# Mutating a minibinder against a TetR/AcrR family C-terminal domain

A site that mixes oily and charged groups poses a chemical problem: a binder must cover the nonpolar side chains without stranding the charges away from water. The target here, the C-terminal domain of a bacterial TetR/AcrR family transcriptional regulator, presents such a site, mostly on helices, with leucines, valines and aromatic rings lying among acidic and basic residues. All structures and binding effects described below were predicted by computation, and none was measured.

Target sequence: MLRHHETVLACLRRNGFSVALAAHALSAIDAYVYGFVLTELNLPFGAGESAEEFVTAIRELLLADKYPHLVEMIGEQVLGKDYAYSDEFAFGLELLLDGLERHLGHRP

The starting binder had 82 residues and three helices: MLRRRKFRKLRRNLIEYANVRFYYLRSNRKIAKKMNKALEKILRGESKEELLEGIRDFREAKREFEEIIEDPLEEIDEKLLE

In silico complex, binder last:
């Protein structure tokens, strides 16, 4: 892994990243990958682990008066659609890379 | 112009780097669950002993994943060096 990290840093440096920005990029990408997978593992309806977990999630949503925005999101984006939470990984990665590009282009 | 072109190639390679790591960790659910349990010990760490155990367990799970990803990442390294 050290050899790989060295290769990525060298690539970032050759492409105009400062040392600080290259370190930020490597850390942000690493944290995003691990954090996304670990978050996905804890999703009650996305995991499809058991009927009990699914029923529990639905019961909590029946408290819509307490959590109207959560119910709206699940109803419009998740239920009754061919939704895979893993598709969110690509969207979030694009946001992260867009931010890195702006920082690179904003350099004095 | 040149900055946008240069960043687009880098961007594509970074996406591939992140995707390889993402899909391999997802596919190795046992390892990912070990990481999650270790983080729970660290975050809840009510004693020094529990905190140290969580750190040790996380390091072990990460090492297992790094062994699995070594060969796939070598292909990405070759692209990054071009």
């Amino acid at each position: 892994m050290l050899r790989h990290h060295e290769t990525v840093l060298a690539c970032l440096r050759r492409n105009g990243f400062s040392v600080a920005l290259a370190a930020h990029a490597l850390s942000a990408i690493d944290a995003y990958v691990y954090g996304f997978v670990l978050t996905e593992l804890n999703l009650p309806f996305g995991a499809g682990e058991s009927a009990e977990e699914f029923v529990t999630a639905i019961r909590e949503l029946l408290l819509a008066d307490k959590y109207p925005h959560l119910v709206e999101m699940i109803g419009e984006q998740v239920l009754g659609k061919d939704y895979a939470y893993s598709d969110e990984f690509a969207f979030g990665l694009e946001l992260l890379l867009d931010g890195l590009e702006r920082h690179l282009g904003h350099r004095p | 112009m040149l900055r946008r072109r240069k960043f687009r190639k880098l961007r594509r390679n970074l996406i591939e780097y992140a995707n390889v790591r993402f899909y391999y960790l997802r596919s190795n659910r046992k390892i990912a669950k070990k990481m999650n349990k270790a983080l729970e010990k660290i975050l809840r760490g009510e004693s020094k002993e529990e905190l140290l155990e969580g750190i040790r367990d996380f390091r072990e799970a990460k090492r297992e994943f790094e062994e699995i990803i070594e060969d796939p990442l070598e292909e990405i390294d070759e692209k990054l060096l071009e």

Every mutation was made in the binder. Each design was built on, and compared with, the working design, meaning the best one up to that point.

## 1. Glu70→Val

Glu70, in the binder's third helix, only grazed the target's Met1. With valine there, predicted affinity was essentially unchanged, and the working design stayed as it was. Valine found no lasting partner, and the glutamate had probably contributed little.

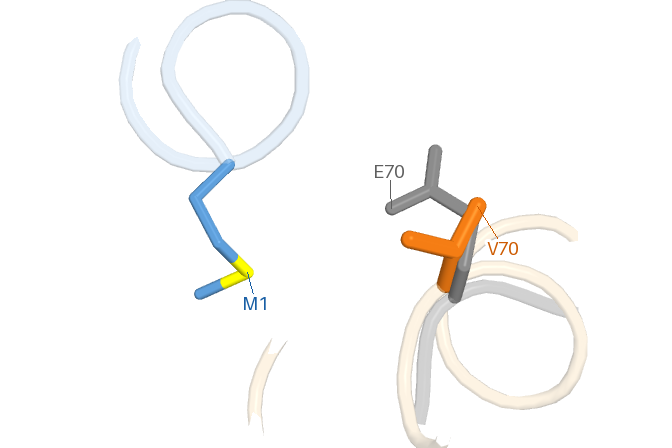
Glu70→Val near the target's Met1, with the old side chain gray, the new one orange and target residues blue, as in the other close-ups. Here and below, any dashes link polar atoms that lie close in one sampled model; a bond that most other predictions lack is treated as absent in the text.

## 2. Arg29→Glu/Met35→Val

In the second helix, Arg29 brushed the target's Leu41 and Ala47, while Met35 rested against its Tyr34. The pair was predicted to impair binding and was dropped. Glu29 lost touch with the target, Val35 lay against the target's Leu38 instead, and the binder's Phe65 also left Tyr34. Poorer coverage of that ring may have mattered, but the charge reversal could equally have been responsible.

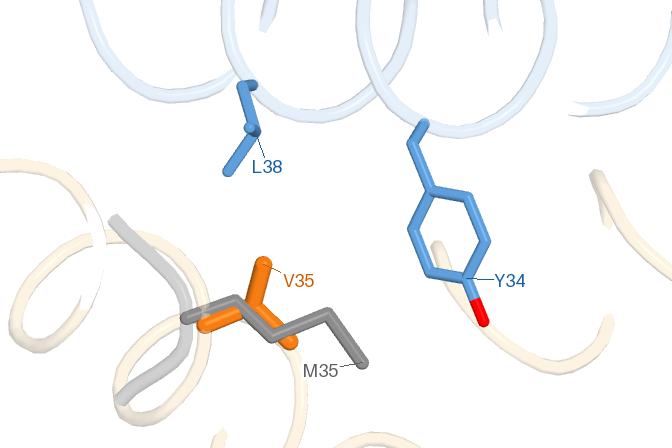
Met35→Val with the target's Tyr34 and Leu38.

## 3. Lys6→Glu

Lys6, early in the first helix, made glancing contact with the target's Arg14 and Asn15. Reversing its charge had no appreciable effect on predicted binding, and the mutation was not kept. Glu6 only skimmed Asn15 and formed no salt bridge with Arg14. An opposite charge nearby does not guarantee an ion pair.

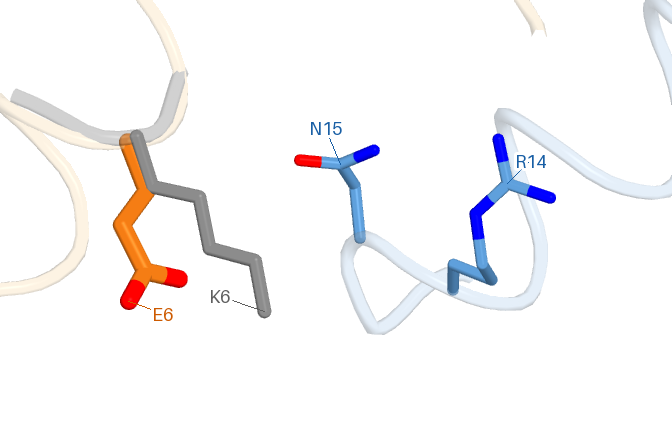
Lys6→Glu beside the target's Arg14 and Asn15.

## 4. Phe22→Val

The first-helix ring of Phe22 lay against the target's Phe36, Val37, Ser86 and Phe89. The valine variant was predicted to bind comparably and was set aside. Val22 touched the target's Val33, Val37 and Phe89, and the binder's Ala18 now reached Phe89 too. This nonpolar patch could apparently be covered in more than one way.

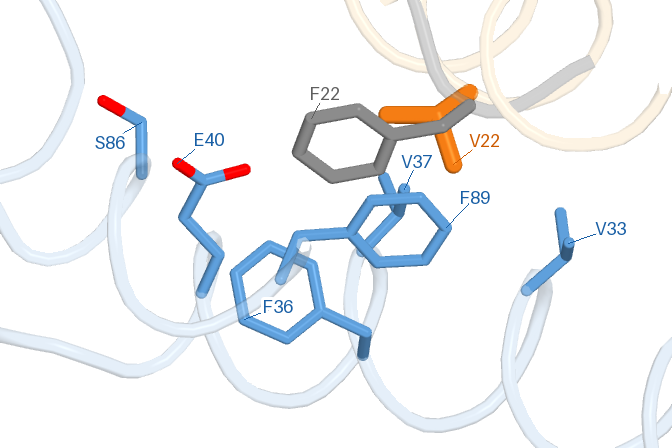
Phe22→Val among the target's Val33, Phe36, Val37, Glu40, Ser86 and Phe89.

## 5. Arg11→Val

From the first helix, Arg11 formed salt bridges with the target's Glu94, Asp98 and Glu101, hydrogen-bonded to the Glu94 backbone and leaned on Leu97. Predicted affinity fell with valine, so arginine stayed. Only a faint contact with Leu97 survived. Arginine's long aliphatic stem and positive tip suit a leucine surrounded by acids, and a short neutral side chain presumably could not do both jobs.

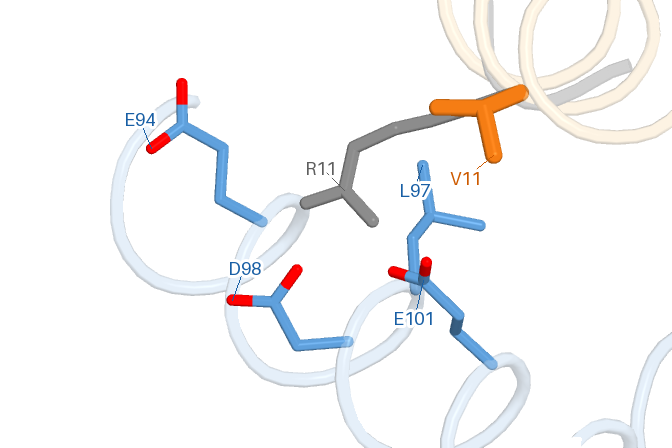
Arg11→Val facing the target's Glu94, Leu97, Asp98 and Glu101.

## 6. Arg21→Ile

Arg21, also in the first helix, made a salt bridge with the target's Asp30 and a hydrogen bond to its Tyr34. Isoleucine was predicted to improve binding, and this became the working design.

Ile21 nestled against the target's Val33 and Tyr34. Elsewhere, the binder's Leu14 gained contact with the target's Ile29, and its Met35 with Leu38. Burying a charge costs hydration, which a salt bridge may not repay. In these largely nonpolar surroundings, hydrophobic contact was probably the better bargain.

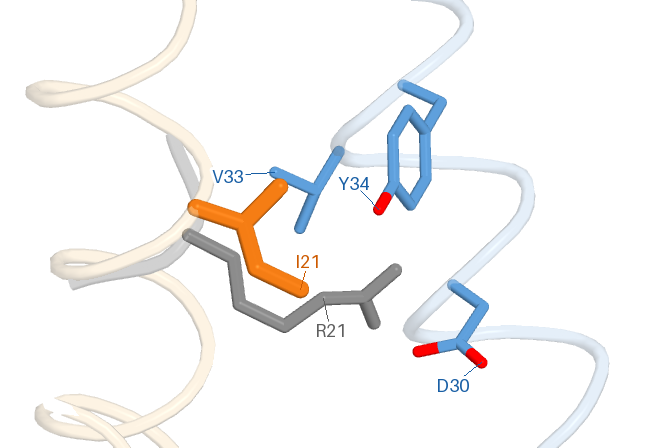
Arg21→Ile with the target's Asp30, Val33 and Tyr34.

## 7. Lys6→Arg/Leu51→Gln

Lys6 lightly touched the target's Arg14 and Asn15, whereas Leu51, in the third helix, had no regular partner on the target. Together the mutations were predicted to boost binding, and both were carried forward. Arg6 kept the same marginal contacts and Gln51 made none, so the contacts did not explain the gain, and neither mutation could be credited alone.

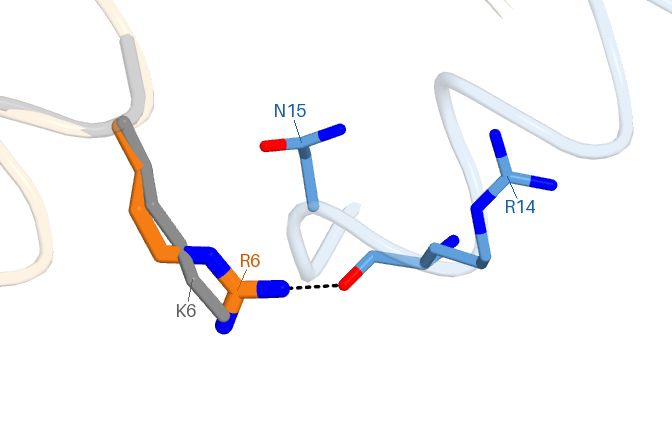
Lys6→Arg beside the target's Arg14 and Asn15.

## 8. Arg11→Ala/Leu73→Glu

Arg11 engaged the target's Glu94, Leu97, Asp98 and Glu101, and third-helix Leu73 covered its Met1 and His4. Predicted affinity decreased, and the pair was discarded. Ala11 scarcely reached Leu97, Glu73 held no contact, and the binder's Asp77 let go of the target's His4 and Thr7. Design 5 suggested that losing the arginine was costly in itself, while the share due to Glu73 remained unknown.

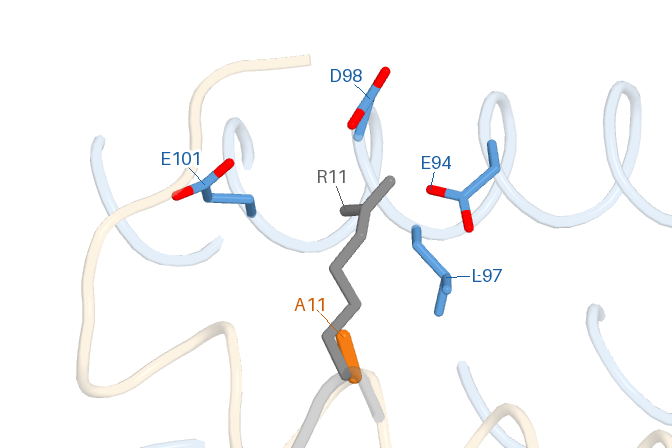
Arg11→Ala facing the target's Glu94, Leu97, Asp98 and Glu101.

## 9. Leu2→Met/Glu66→Asp/Glu70→Asp

Leu2 sat in the binder's opening loop, clear of the target. In the third helix, Glu66 touched the target's Met1, and Glu70 had no persistent contact. Predicted affinity rose, and the triple mutant became the working design.

Met2 remained free and Asp66 still touched Met1. Asp70, however, formed a salt bridge with the target's Arg3 and hydrogen bonds to its His4, including through backbone. Being shorter than glutamate, aspartate may have held its carboxylate in a better place for these partners. That was a plausible source of the gain, although no design isolated it.

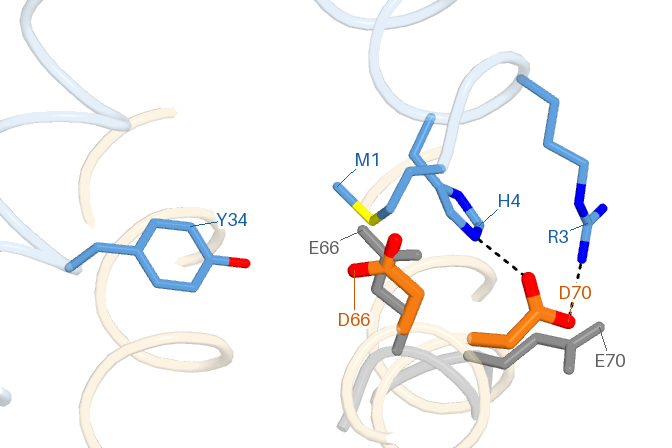
Glu66→Asp/Glu70→Asp with the target's Met1, Arg3, His4 and Tyr34.

## 10. Ile15→Lys

Ile15, in the first helix, lay across the target's Leu93 and Leu97. Lysine left predicted affinity about level and was not adopted. It preserved both leucine contacts, presumably through its methylene chain, and added a salt bridge to the target's Glu94. The new ion pair may only have offset the cost of partly burying a charge.

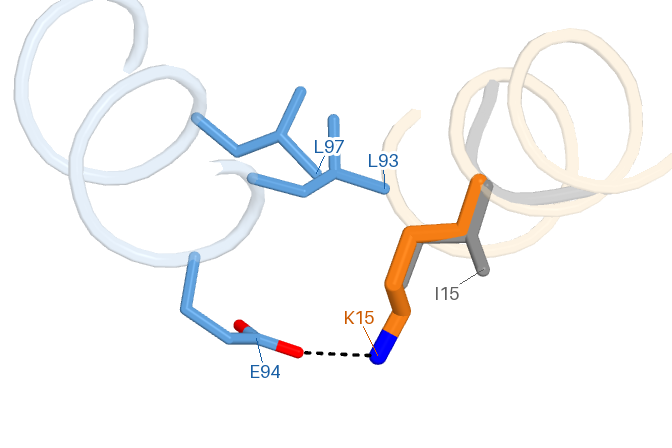
Ile15→Lys with the target's Leu93, Glu94 and Leu97.

## 11. Phe7→Arg

Near the start of the first helix, Phe7 contacted the target's Phe17 and Glu101. The arginine variant was predicted to bind much as before, and phenylalanine was retained. Arg7 settled against the target's Leu104 without pairing with Glu101. One peripheral contact seemed to substitute for another.

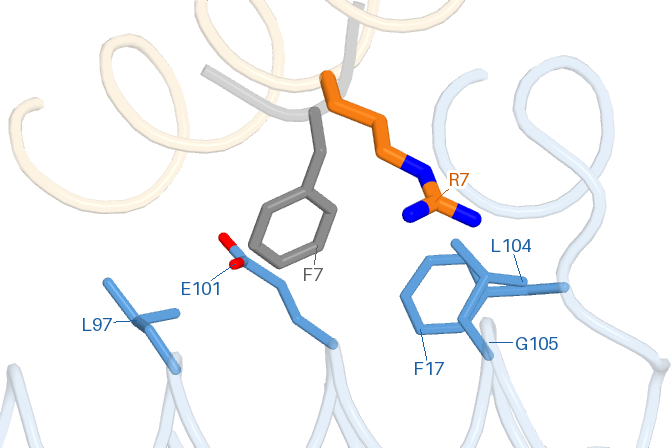
Phe7→Arg near the target's Phe17, Leu97, Glu101, Leu104 and Gly105.

## 12. Lys37→Arg/Glu40→Gln/Ile68→Val

None of these residues, Lys37 and Glu40 in the second helix and Ile68 in the third, engaged the target. Predicted binding hardly moved, and the working design stood. The replacements also stayed off the interface. The binder's Met35 and Asn36 lost the target's Leu38 while Asn36 gained a hydrogen bond to its Asn42, apparently an even exchange.

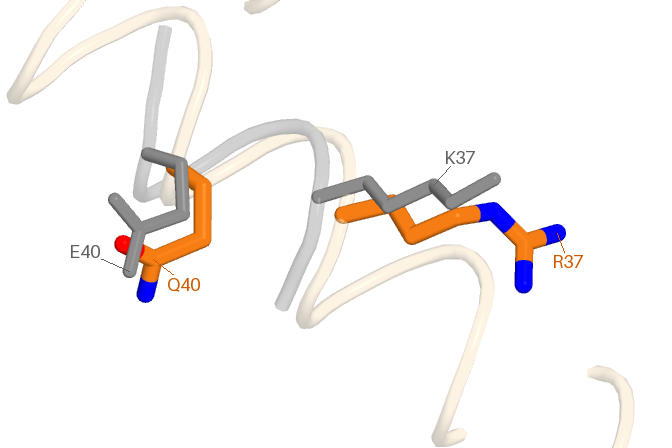
Lys37→Arg/Glu40→Gln, with no target residue near enough to draw.

## 13. Ile15→His/Asp70→Ser

Ile15 covered the target's Leu93 and Leu97, and Asp70 bonded to its Arg3 and His4. This combination was predicted to diminish binding and was rejected. His15 kept the leucine contacts and hydrogen-bonded to the target's Glu94. Ser70 lost its partners, and the binder's Glu74 also lost a salt bridge to Arg3. Since position 15 had tolerated lysine, the missing carboxylate was the likelier cause, though histidine was never tested alone.

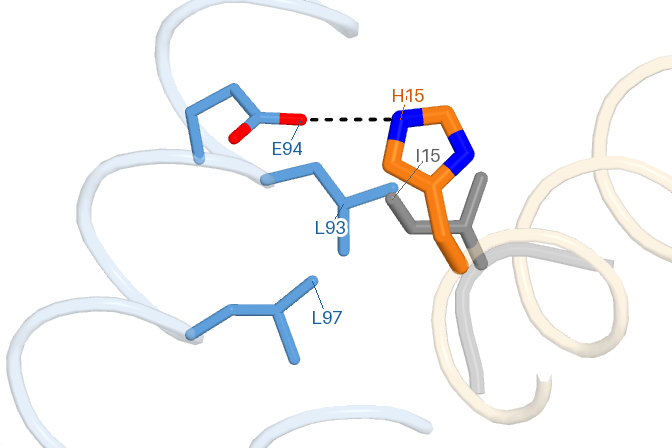
Ile15→His with the target's Leu93, Glu94 and Leu97.

## 14. Ile15→Lys/Arg44→Tyr

Ile15 rested on the target's Leu93 and Leu97, while Arg44, in the second helix, lay outside the interface. No real shift in affinity was predicted, and neither mutation was kept. Lys15 again combined the leucine contacts with a salt bridge to the target's Glu94, and Tyr44 found no partner. The result echoed design 10.

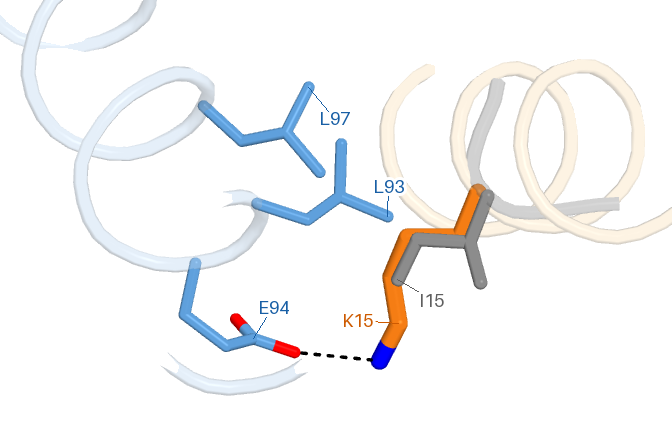
Ile15→Lys against the target's Leu93, Glu94 and Leu97.

## 15. Tyr23→Val/Lys33→Glu/Asp57→Glu

Tyr23, Lys33 and Asp57, one from each binder helix, had no sustained contact with the target. Predicted affinity held steady, and the working design was unchanged. Of the new residues, only Glu33 came close, brushing the target's Leu41. These positions probably lay too far out to matter much.

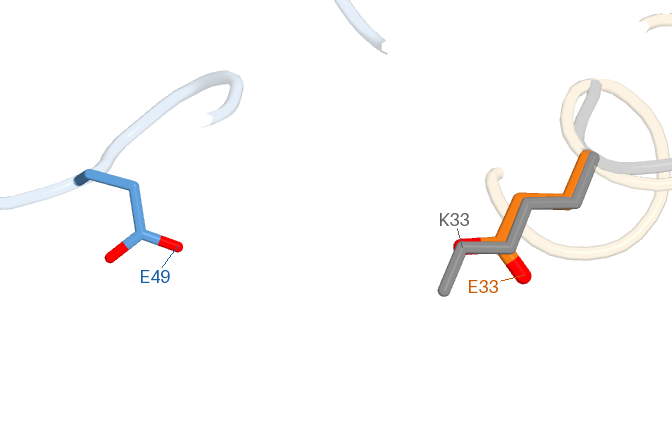
Lys33→Glu with the target's Glu49.

## 16. Leu14→Gln

Leu14 reached from the first helix into a cluster formed by the target's Leu12, Ile29 and Leu97. With glutamine the design was predicted to bind worse, so leucine remained. Gln14 kept only Ile29. The binder's Leu10 also lost the target's Asn15 and Phe17, and its Arg11 lost the hydrogen bond to the Glu94 backbone. A polar amide among aliphatic groups gives up water without finding partners, which likely unsettled its neighbors too.

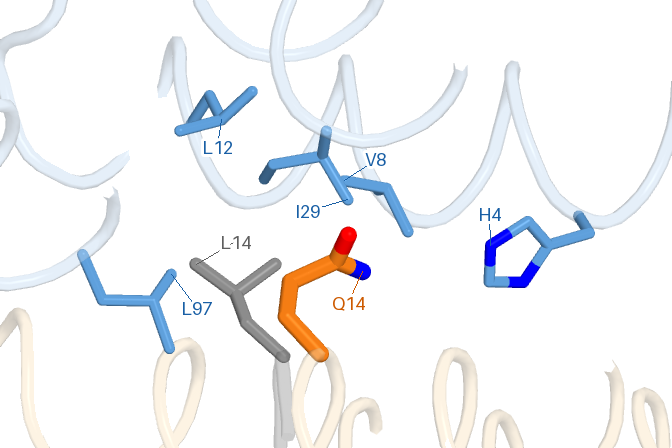
Leu14→Gln among the target's His4, Val8, Leu12, Ile29 and Leu97.

## 17. Met1→Gln/Leu73→Pro/Asp77→Glu

The binder's own Met1, in the opening loop, was free of the target. In the third helix, Leu73 covered the target's Met1 and His4, and Asp77 hydrogen-bonded to His4 and touched Thr7. Predicted affinity fell sharply, and the design was abandoned.

None of the replacements held a contact. The binder's Glu74 lost the target's Arg3, and its Leu80 lost Thr7. Proline cannot donate a backbone hydrogen bond and may have distorted the helix, but its effect could not be separated from those of the accompanying mutations.

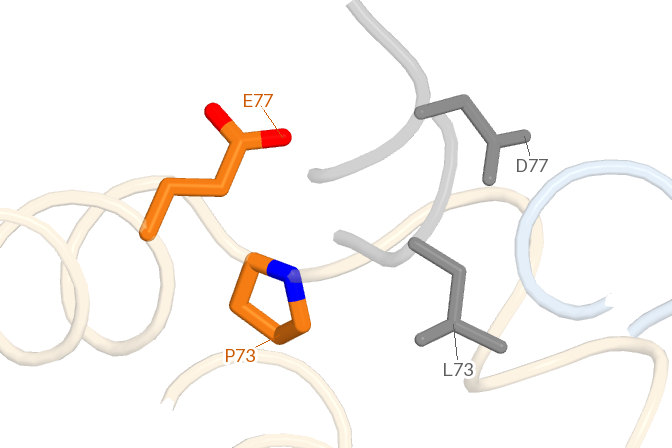
Leu73→Pro/Asp77→Glu, with the old binder overlaid on the new pose and no target residue near enough to draw.

## 18. Asp71→Glu

Asp71, next to Asp70 in the third helix, did not engage the target. Lengthening it made little difference to predicted binding, and aspartate stayed. Glu71 had the same charge and was equally unengaged, which probably explained the tolerance.

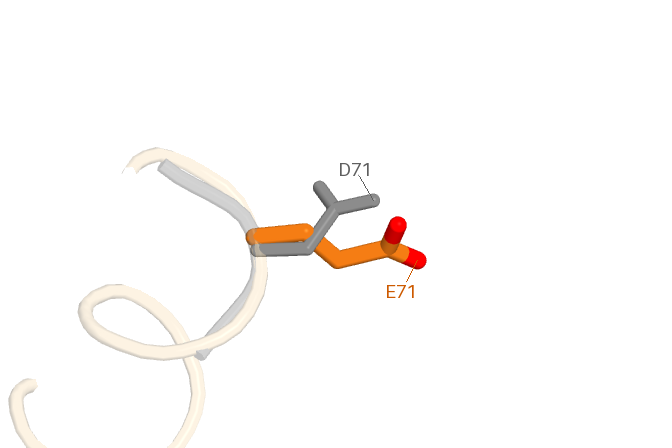
Asp71→Glu, with no target residue in drawing range.

## 19. Ile68→Val

Ile68, in the third helix, had no stable contact with the target. Valine was predicted neither to improve nor to impair binding appreciably, and it was not adopted. It too stayed clear of the target, consistent with design 12.

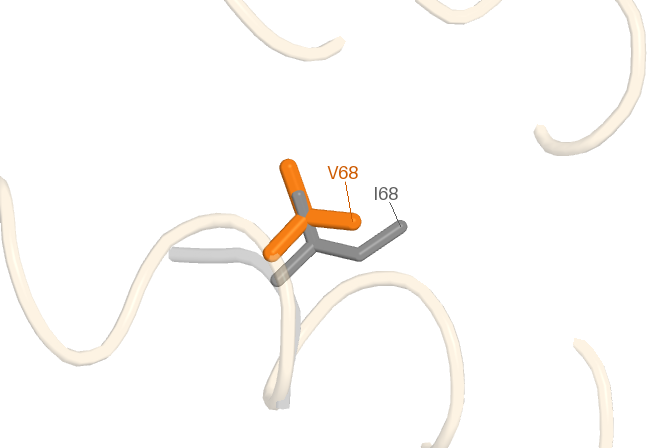
Ile68→Val, with no target residue close enough to show.

## The resulting binder

Design 9 was the best overall, carrying Leu2→Met/Lys6→Arg/Arg21→Ile/Leu51→Gln/Glu66→Asp/Glu70→Asp. It was predicted to bind far better than the starting binder, and its interface was modelled with confidence.

Final sequence: MMRRRRFRKLRRNLIEYANVIFYYLRSNRKIAKKMNKALEKILRGESKEEQLEGIRDFREAKREFDEIIDDPLEEIDEKLLE

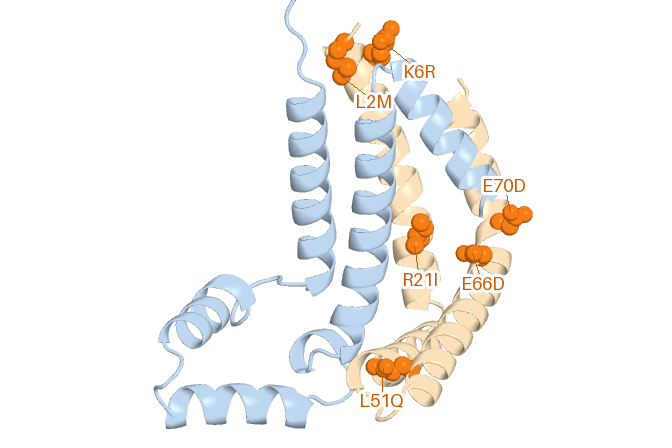
The whole final complex, with the target pale blue, the binder pale orange and side chains differing from the start shown as orange spheres.

## What this target wants from a binder

The predictions favored a first helix with nonpolar side chains at its center: leucine at binder position 14 for the target's Leu12, Ile29 and Leu97, and isoleucine at 21 for its Val33 and Tyr34. At 11 they favored a long positive side chain, arginine, for the target's Glu94, Asp98 and Glu101. Binder positions 7, 15 and 22 were more forgiving, accepting arginine, lysine and valine respectively. Leu10, Tyr17, Leu25 and Arg26 also lined the binder's interface but were never varied.

In the third helix, the predictions favored designs with Asp70 facing the target's Arg3 and His4, Leu73 over its Met1 and His4, and Asp77 beside its His4 and Thr7. This evidence came from combined mutations and was therefore less certain.

The predictions argued against a small neutral residue at 11, a polar one at 14 and, more tentatively, proline within the third helix. Nor did they reward salt bridges for their own sake: one added at 15 brought no predicted gain, and trading one at 21 for nonpolar contact raised predicted affinity.